# A minibinder against a GPP34 family phosphoprotein

The target is a GPP34 family phosphoprotein from Actinomycetes, or possibly one domain of it.

Target sequence: MTDPAAALMLPEEVLLLSLNPVSGSRLCQGRFLQYAVAGAALAELELSGHIAEERGRAVVTHPIPPGDPLLADALASLGVSAKGRRAGSPRVRAWVRRAARRQEEEWLARLIERGALRAETRRFLGFVPYHRFPAGQAERSTEVRQRFDAALHAGLPTPRERKLAALVAAAGVTSRLYPSWDQRSVRRSLRRLVHEEWTALAVYRNVREDRASQSGGGG

Starting binder, 63 residues: MSLYDFYSAVNGSAFYLRDRLDDSDDSDDADTRRDAAILRILERIYQYLDRNFGPYFAYYARQ

A model of the two together, with the target as the first chain:
């Protein structure tokens, strides 16, 4: 049962790493997880050769869409401006912000359909609903976490592993995965890696923008 | 409800309200103003808890 792990895509791995498998709670602020899932869709498109980054923009380099419908939708959305017109290559940071909600919804729905996660609705103080996504009967969270820990121990040898690590670091998830004092060098190196991966950097910049807005009285 | 569960619920509730507000047709009715006011409160509570108790919550998230 160990081979199916290679079938998971980066947006799915980001979700599985960023949700507590028992409680289903998010390990970071919910909007930051949405950014990381959107960044992961771009990273998957880069790995498959469909896009590249040029001066902060996502450029389509391969016109034939991928077979995966969620990736095909993400690729197609790169050609549409905020006003709905055909545009060239969007700024990655803007696309990540714009696409984040839909991307998380679609990839999360796939994991729920496949039984990797369950959706639970709860109410805060009896009236504000909120959702949790604990592991389902076809759970993959343990497998993904063990593989991620092993990849970090091995020094992140592949581009796929580096992109995943950078994306979850950009969202602030790694401080929850590796919180101990003696893990501080891991956290520091992952923070550096964020700046080396253009998808994760776009996520990080949206996170930083939101944090500045939240603390500066914006809102 | 544990402090961690409260922290987690605040995060989830703020996220739900922001998503609902992003979906609205930008109407300025009483329900939208109420949701926006609640969202501002929840975000401030979340930021306070995360900033001041983050290492504690990280420990319990691993349990």
């Amino acid at each position: 049962m160990t081979d199916p792990a290679a079938a998971l895509m980066l947006p799915e791995e980001v979700l599985l790493l960023s949700l507590n498998p028992v409680s289903g709670s998010r390990l970071c602020q919910g909007r930051f997880l949405q950014y990381a899932v959107a960044g992961a869709a771009l990273a998957e498109l880069e790995l498959s050769g469909h896009i590249a980054e040029e001066r902060g923009r996502a450029v389509v380099t391969h016109p034939i869409p991928p077979g995966d419908p969620l990736l095909a939708d993400a690729l197609a959305s790169l050609g549409v401006s905020a006003k709905g017109r055909r545009a060239g290559s969007p700024r990655v940071r803007a696309w990540v912000r714009r696409a984040a909600r839909r991307q998380e919804e679609e990839w999360l729905a796939r994991l729920i359909e496949r039984g990797a996660l369950r959706a639970e609705t709860r109410r805060f103080l009896g009236f504000v609903p909120y959702h949790r996504f604990p592991a389902g009967q076809a759970e993959r969270s343990t497998e993904v976490r063990q593989r991620f820990d092993a990849a970090l121990h091995a020094g992140l040898p592949t581009p796929r592993e580096r992109k995943l690590a950078a994306l979850v670091a950009a969202a602030g998830v790694t401080s929850r995965l590796y919180p101990s004092w003696d893990q501080r060098s891991v956290r520091r190196s992952l923070r550096r890696l964020v700046h080396e991966e253009w998808t994760a950097l776009a996520v990080y910049r949206n996170v930083r923008e939101d944090r500045a807005s939240q603390s500066g009285g914006g809102g | 409800m544990s402090l961690y569960d409260f922290y987690s619920a605040v995060n989830g509730s703020a996220f739900y309200l922001r998503d609902r507000l992003d979906d609205s047709d930008d109407s300025d009715d009483a329900d939208t103003r109420r949701d926006a006011a609640i969202l501002r409160i929840l975000e401030r509570i979340y930021q306070y808890l995360d900033r001041n108790f983050g290492p504690y919550f990280a420990y319990y998230a691993r349990q």

The target's site includes a loop running from Asn20 into a helix bearing Arg31 and Gln34, a hydrophobic strand patch around Phe124 and Val128, and further arginines at 101, 132 and 176. The binder meets it mainly through helix 1, with support from helix 2 and the final loop.

All structures and binding changes here are predictions, not measurements. Each variant makes one replacement in the reference, the best design so far, and is compared with it.

## The middle of helix 1

L17N puts a polar amide in place of binder Leu17, which rests against target Val128. The variant is predicted to bind worse. It cannot be placed reliably on the target, so the loss of a useful hydrophobic contact is only a plausible explanation.

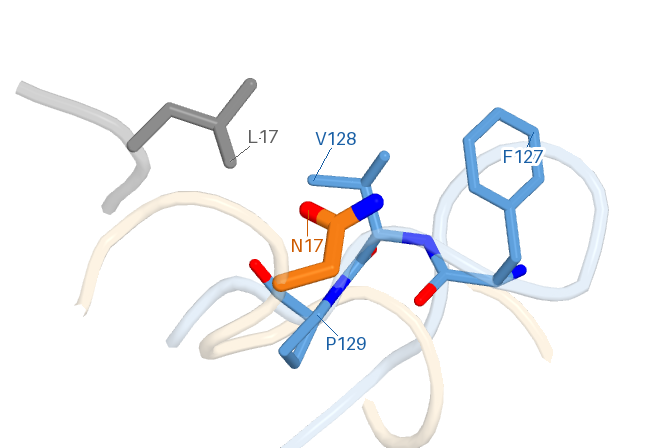
L17N, laid onto the reference's pose near target Phe127, Val128 and Pro129, with the old side chain gray, the new one orange and target residues blue. Here and below, any dashes link polar atoms that lie close in one sampled model; the discussion ignores those that don't recur across predictions.

Binder Asn11 hydrogen-bonds to the backbone of target Cys28 and Gly30, and N11T exchanges it for threonine. The result is inferior by the score. Its pose is uncertain, but a shorter, branched side chain probably cannot reach the backbone as the amide does.

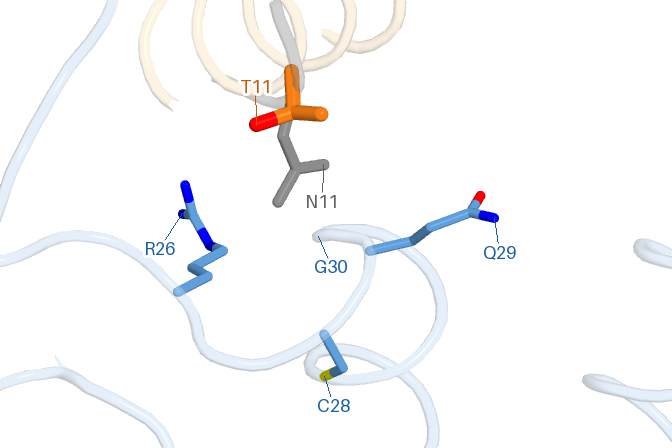
N11T beside target Cys28, Gln29 and Gly30.

S13L enlarges binder Ser13, which lies against target Phe124 and Val128. Predicted binding is worse. There is no dependable pose to inspect, though leucine may be too bulky here despite the hydrophobic surroundings.

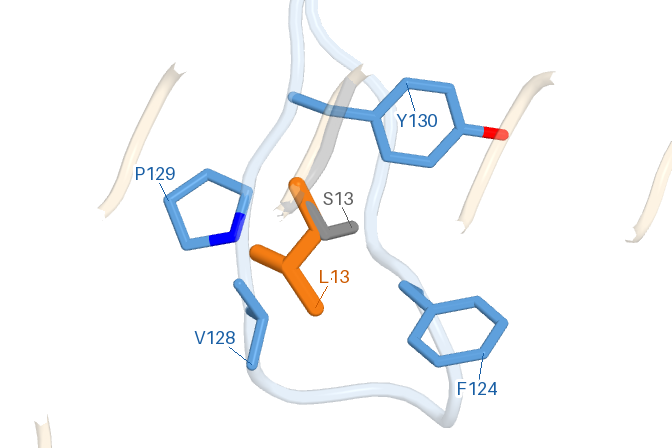
S13L, laid onto the reference's pose near target Phe124, Val128 and Tyr130.

Binder Asp19 forms a salt bridge with target Arg101 but also sits near the like-charged Glu105. With D19H the design is predicted to bind better, and it becomes the reference. His19 still lies against Arg101 and adds a hydrogen bond to target Gln34. That bond and relief from repulsion probably outweigh the lost salt bridge.

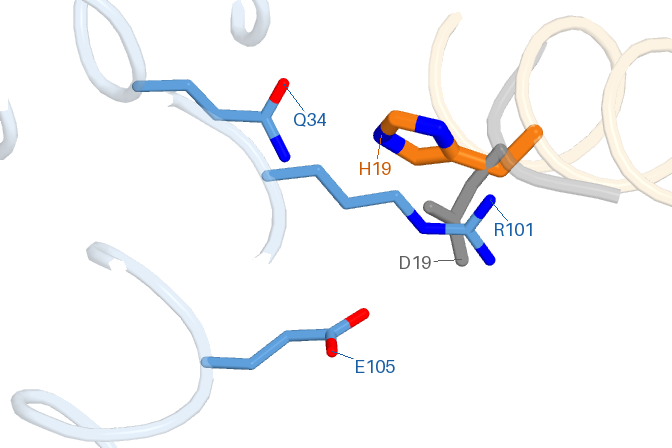
D19H among target Gln34, Arg101 and Glu105.

## Helix 2 and the target's arginines

Q47Y replaces binder Gln47, a helix 2 residue hydrogen-bonded to target Gln214. The variant is about level by the score and is not kept. The tyrosine leans on target Ser215 instead. Elsewhere binder Tyr16 gains contact with target His131 while binder Ala58 leaves target Pro179, so gains and losses may cancel.

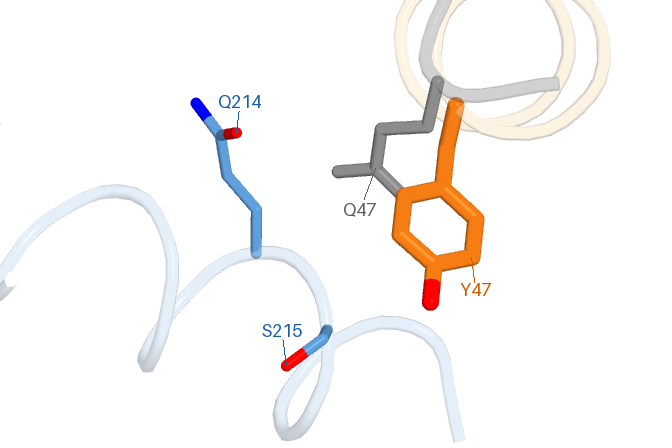
Q47Y next to target Gln214 and Ser215.

One turn along, D50L removes the charge of binder Asp50, which pairs with target Arg176. This variant is inferior by the score. Leucine only grazes the arginine, and binder Ala58 again parts from target Pro179. A hydrophobic group seems a poor substitute for this salt bridge.

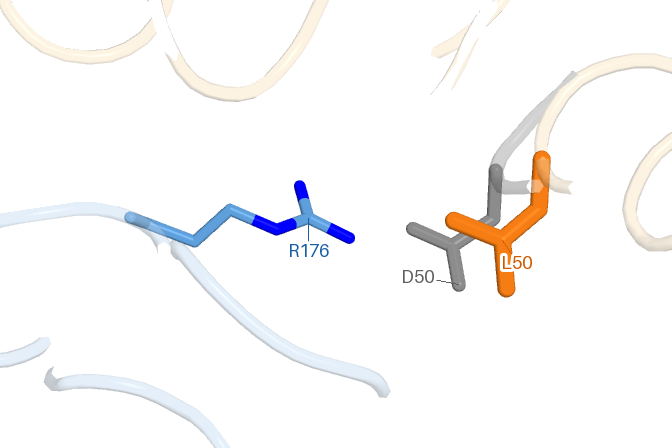
D50L and target Arg176.

Back on helix 1, F15R replaces binder Phe15, whose ring lies over target Arg26, Gly30 and Gln34. The variant is predicted to bind worse. The new arginine forms a salt bridge with target Glu104, but it loses Gln34 and brings positive charge close to Arg26, which likely costs more than the bridge returns.

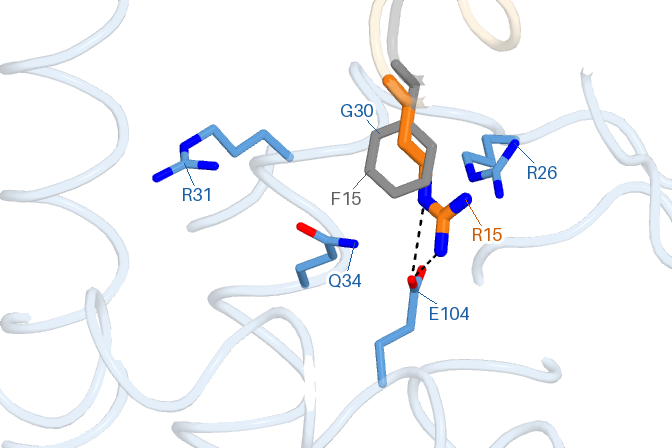
F15R with target Arg26, Gly30, Gln34 and Glu104.

P55D changes binder Pro55, a helix 2 residue with no consistent target contact. By the score, it is inferior. Aspartate finds no partner either, and binder Gln47 loses its hydrogen bond to target Gln214. Local contacts do not explain the result; proline may help shape this end of the helix.

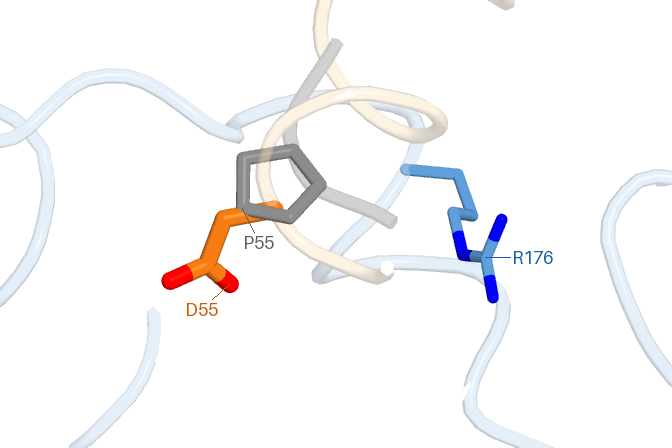
P55D shown with target Arg176.

Binder Asp22, late in helix 1, only brushes target Arg101 in the reference. D22E lengthens it by one carbon. The variant is superior by the score and becomes the reference, now carrying D19H and D22E. Glu22 forms salt bridges with target Arg31 and Arg101, suggesting that the charge already suited this spot but needed more reach.

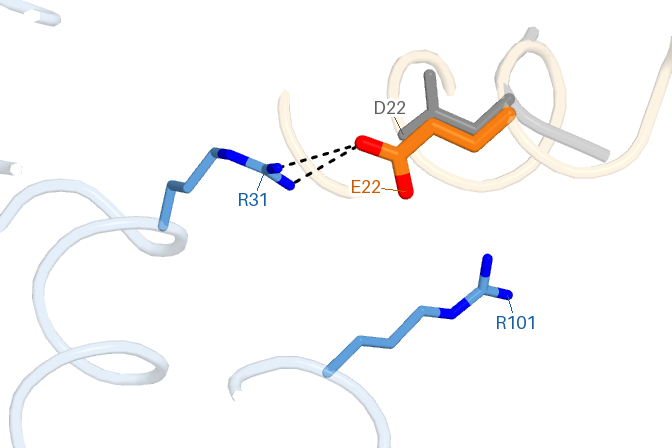
D22E with target Arg31 and Arg101.

G54E adds an acidic side chain at binder Gly54, in helix 2, which makes only marginal contact with target Arg176. Predicted binding is essentially unchanged, and glycine stays. The glutamate pairs with Arg176 and hydrogen-bonds to target Ser175. However, binder Ala58 comes away from target Arg176 and Pro179, and binder Phe15 from target Arg31, which may offset the gain.

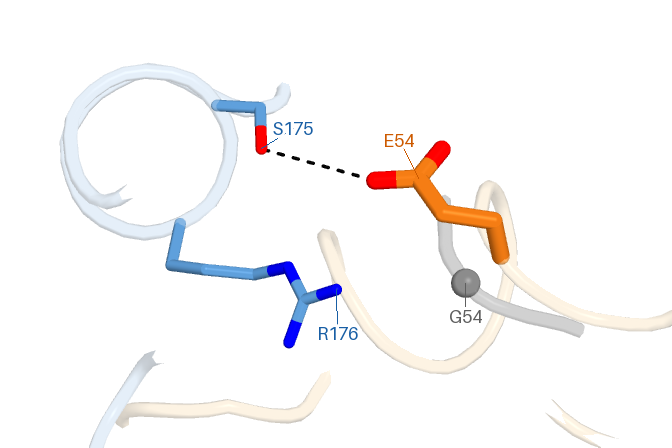
G54E beside target Ser175 and Arg176.

## The binder's final loop and the rim of the strand patch

Y59I replaces binder Tyr59, a loop residue without lasting target contact in the reference. The two designs are comparable by the score, so tyrosine remains. Isoleucine does not engage the target either, consistent with a side chain that contributes little to the interface.

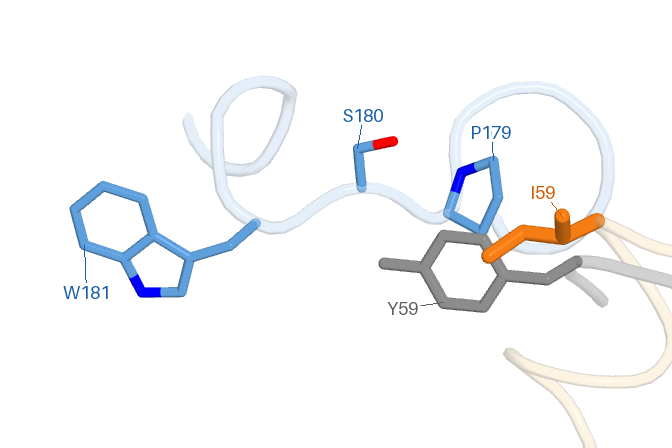
Y59I with target Pro179, Ser180 and Trp181.

L42V shortens binder Leu42, which reaches from helix 2 to target Phe124. The variant is predicted to bind worse. Valine scarcely meets the ring, and binder Phe15 loses contact with target Arg31. A new contact between binder Ile38 and target Phe127 apparently does not make up for the looser packing.

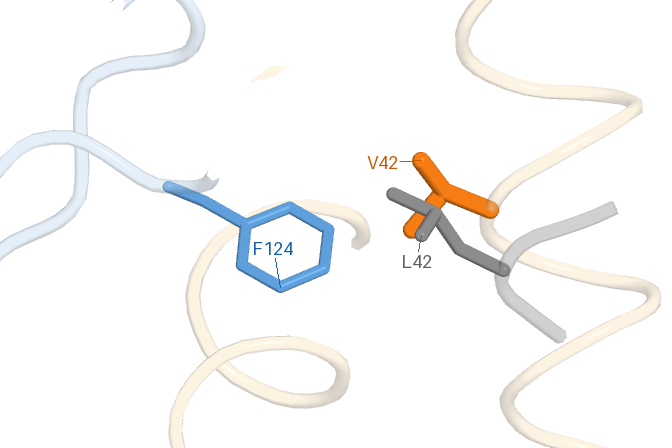
L42V and target Phe124.

## Along the binding face of helix 1

F15Q puts a neutral amide in place of binder Phe15, which in this reference touches target Arg26, Gly30, Arg31 and Gln34. The variant is predicted to bind better, and F15Q joins the reference. Gln15 stays against Gly30 and hydrogen-bonds to Gln34 and the Arg31 backbone. It probably suits this polar surface because it offers hydrogen bonds without adding positive charge. Other contacts shift too: binder Tyr4 engages target Ser23 and binder Asp5 pairs with target Arg132, while binder Leu17 and Leu42 lose their hold on the strand patch.

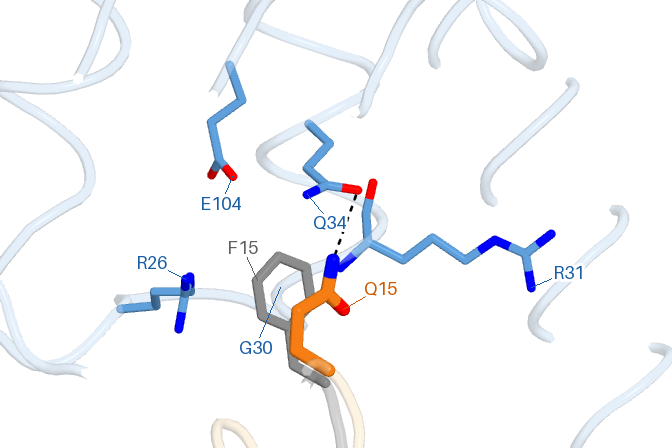
F15Q among target Arg26, Gly30, Arg31 and Gln34.

Binder Ala9 nestles against target Phe124 and Tyr130, and A9R makes it long and positive. This variant is far inferior by the score. The arginine keeps those contacts and hydrogen-bonds to Tyr130, but lies near target Arg132. Binder Tyr4 no longer packs against target Ser23, and binder Ser8 loses its bond to target Ser25. Repulsion and crowding are the likely causes.

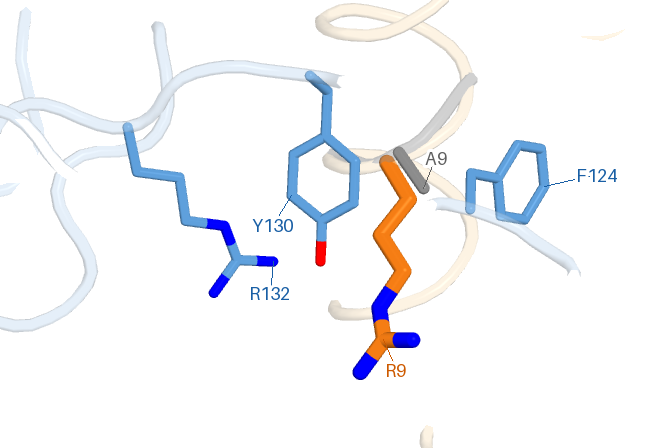
A9R with target Phe124, Tyr130 and Arg132.

S13P introduces proline at binder Ser13, still in contact with target Phe124 and Val128. The prediction is for worse binding. Proline retains these neighbors and adds target Tyr130, but binder Tyr4 and Asp5 lose target Ser23 and Arg132. Lacking a backbone NH, proline may distort the helix and displace its first turns.

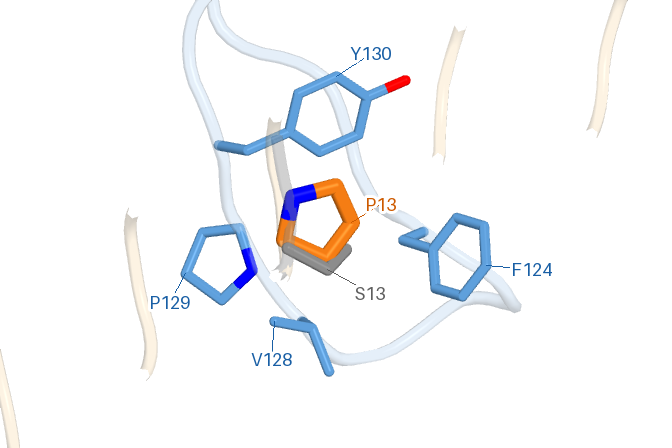
S13P beside target Phe124, Val128 and Tyr130.

D23S takes the charge from binder Asp23, a salt-bridge partner of target Arg101. The variant comes out inferior by the score. Serine hardly reaches the arginine, and binder Tyr4 loses packing against target Ser23, although binder Leu17 regains target Val128. The missing charge pair is the simplest explanation.

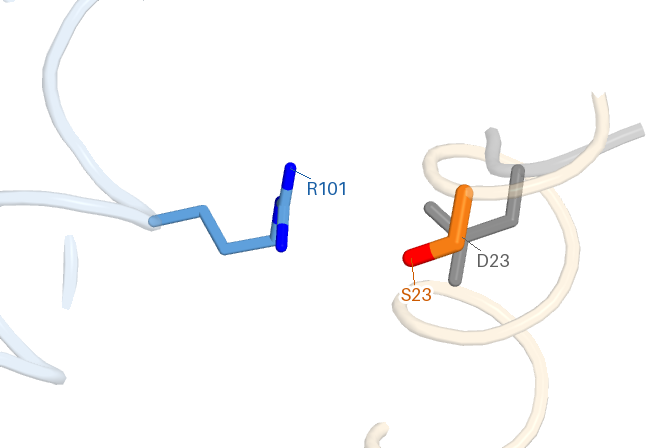
D23S and target Arg101.

H19Y enlarges the ring of binder His19, which hydrogen-bonds to target Gln34 and holds target Arg101 through packing and a backbone hydrogen bond. It is predicted to bind worse. Tyrosine bonds to target Gln34 and Glu104 and still touches Arg101, but the backbone bond is gone, as is binder Tyr4's packing against target Ser23. The larger ring may seat the helix less well despite its new contacts.

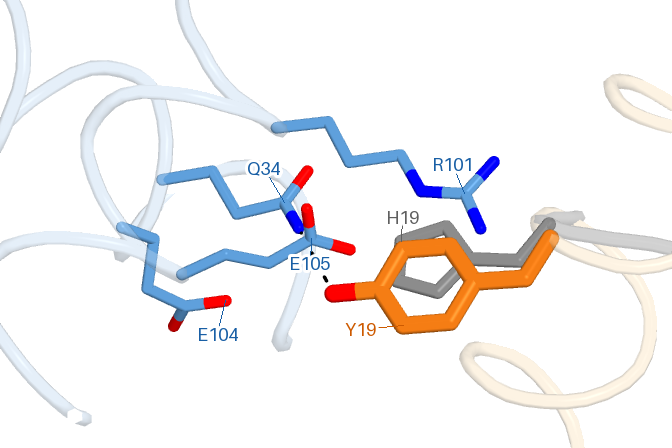
H19Y among target Gln34, Arg101, Glu104 and Glu105.

## The whole interface

The best design carries F15Q, D19H and D22E, and is predicted to bind far better than the start, with a confidently modelled interface.

Final sequence: MSLYDFYSAVNGSAQYLRHRLEDSDDSDDADTRRDAAILRILERIYQYLDRNFGPYFAYYARQ

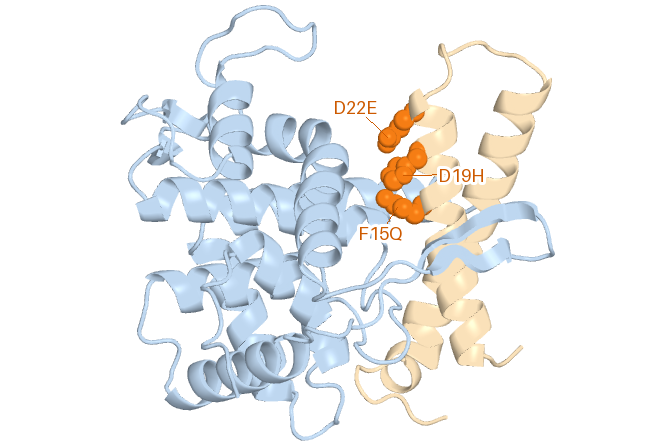
The final complex, with the target pale blue, the binder pale orange and the side chains changed by F15Q, D19H and D22E as orange spheres.

The predictions favor an interface carried by binder helix 1. Facing the target's strand patch, they favor small residues, Ala9 and Ser13. Along the target's Cys28 to Gln34 stretch, they favor neutral hydrogen-bonding side chains: Asn11, Gln15 and His19. The target's arginines call for acids that can reach them, with binder Glu22 and Asp23 at Arg101 and binder Asp50 at Arg176. Binder Leu17, Leu42 and Pro55 are each preferred to the one alternative tried, although none is a steady contact in the final model.

The predictions disfavor arginine at binder positions 9 and 15, near the target's own positive charges, as well as leucine or proline at 13, tyrosine in place of His19, and loss of the acids at 23 and 50. New contacts at 47 and 54 come with losses elsewhere and bring no predicted gain, so a replacement is best judged across the whole interface.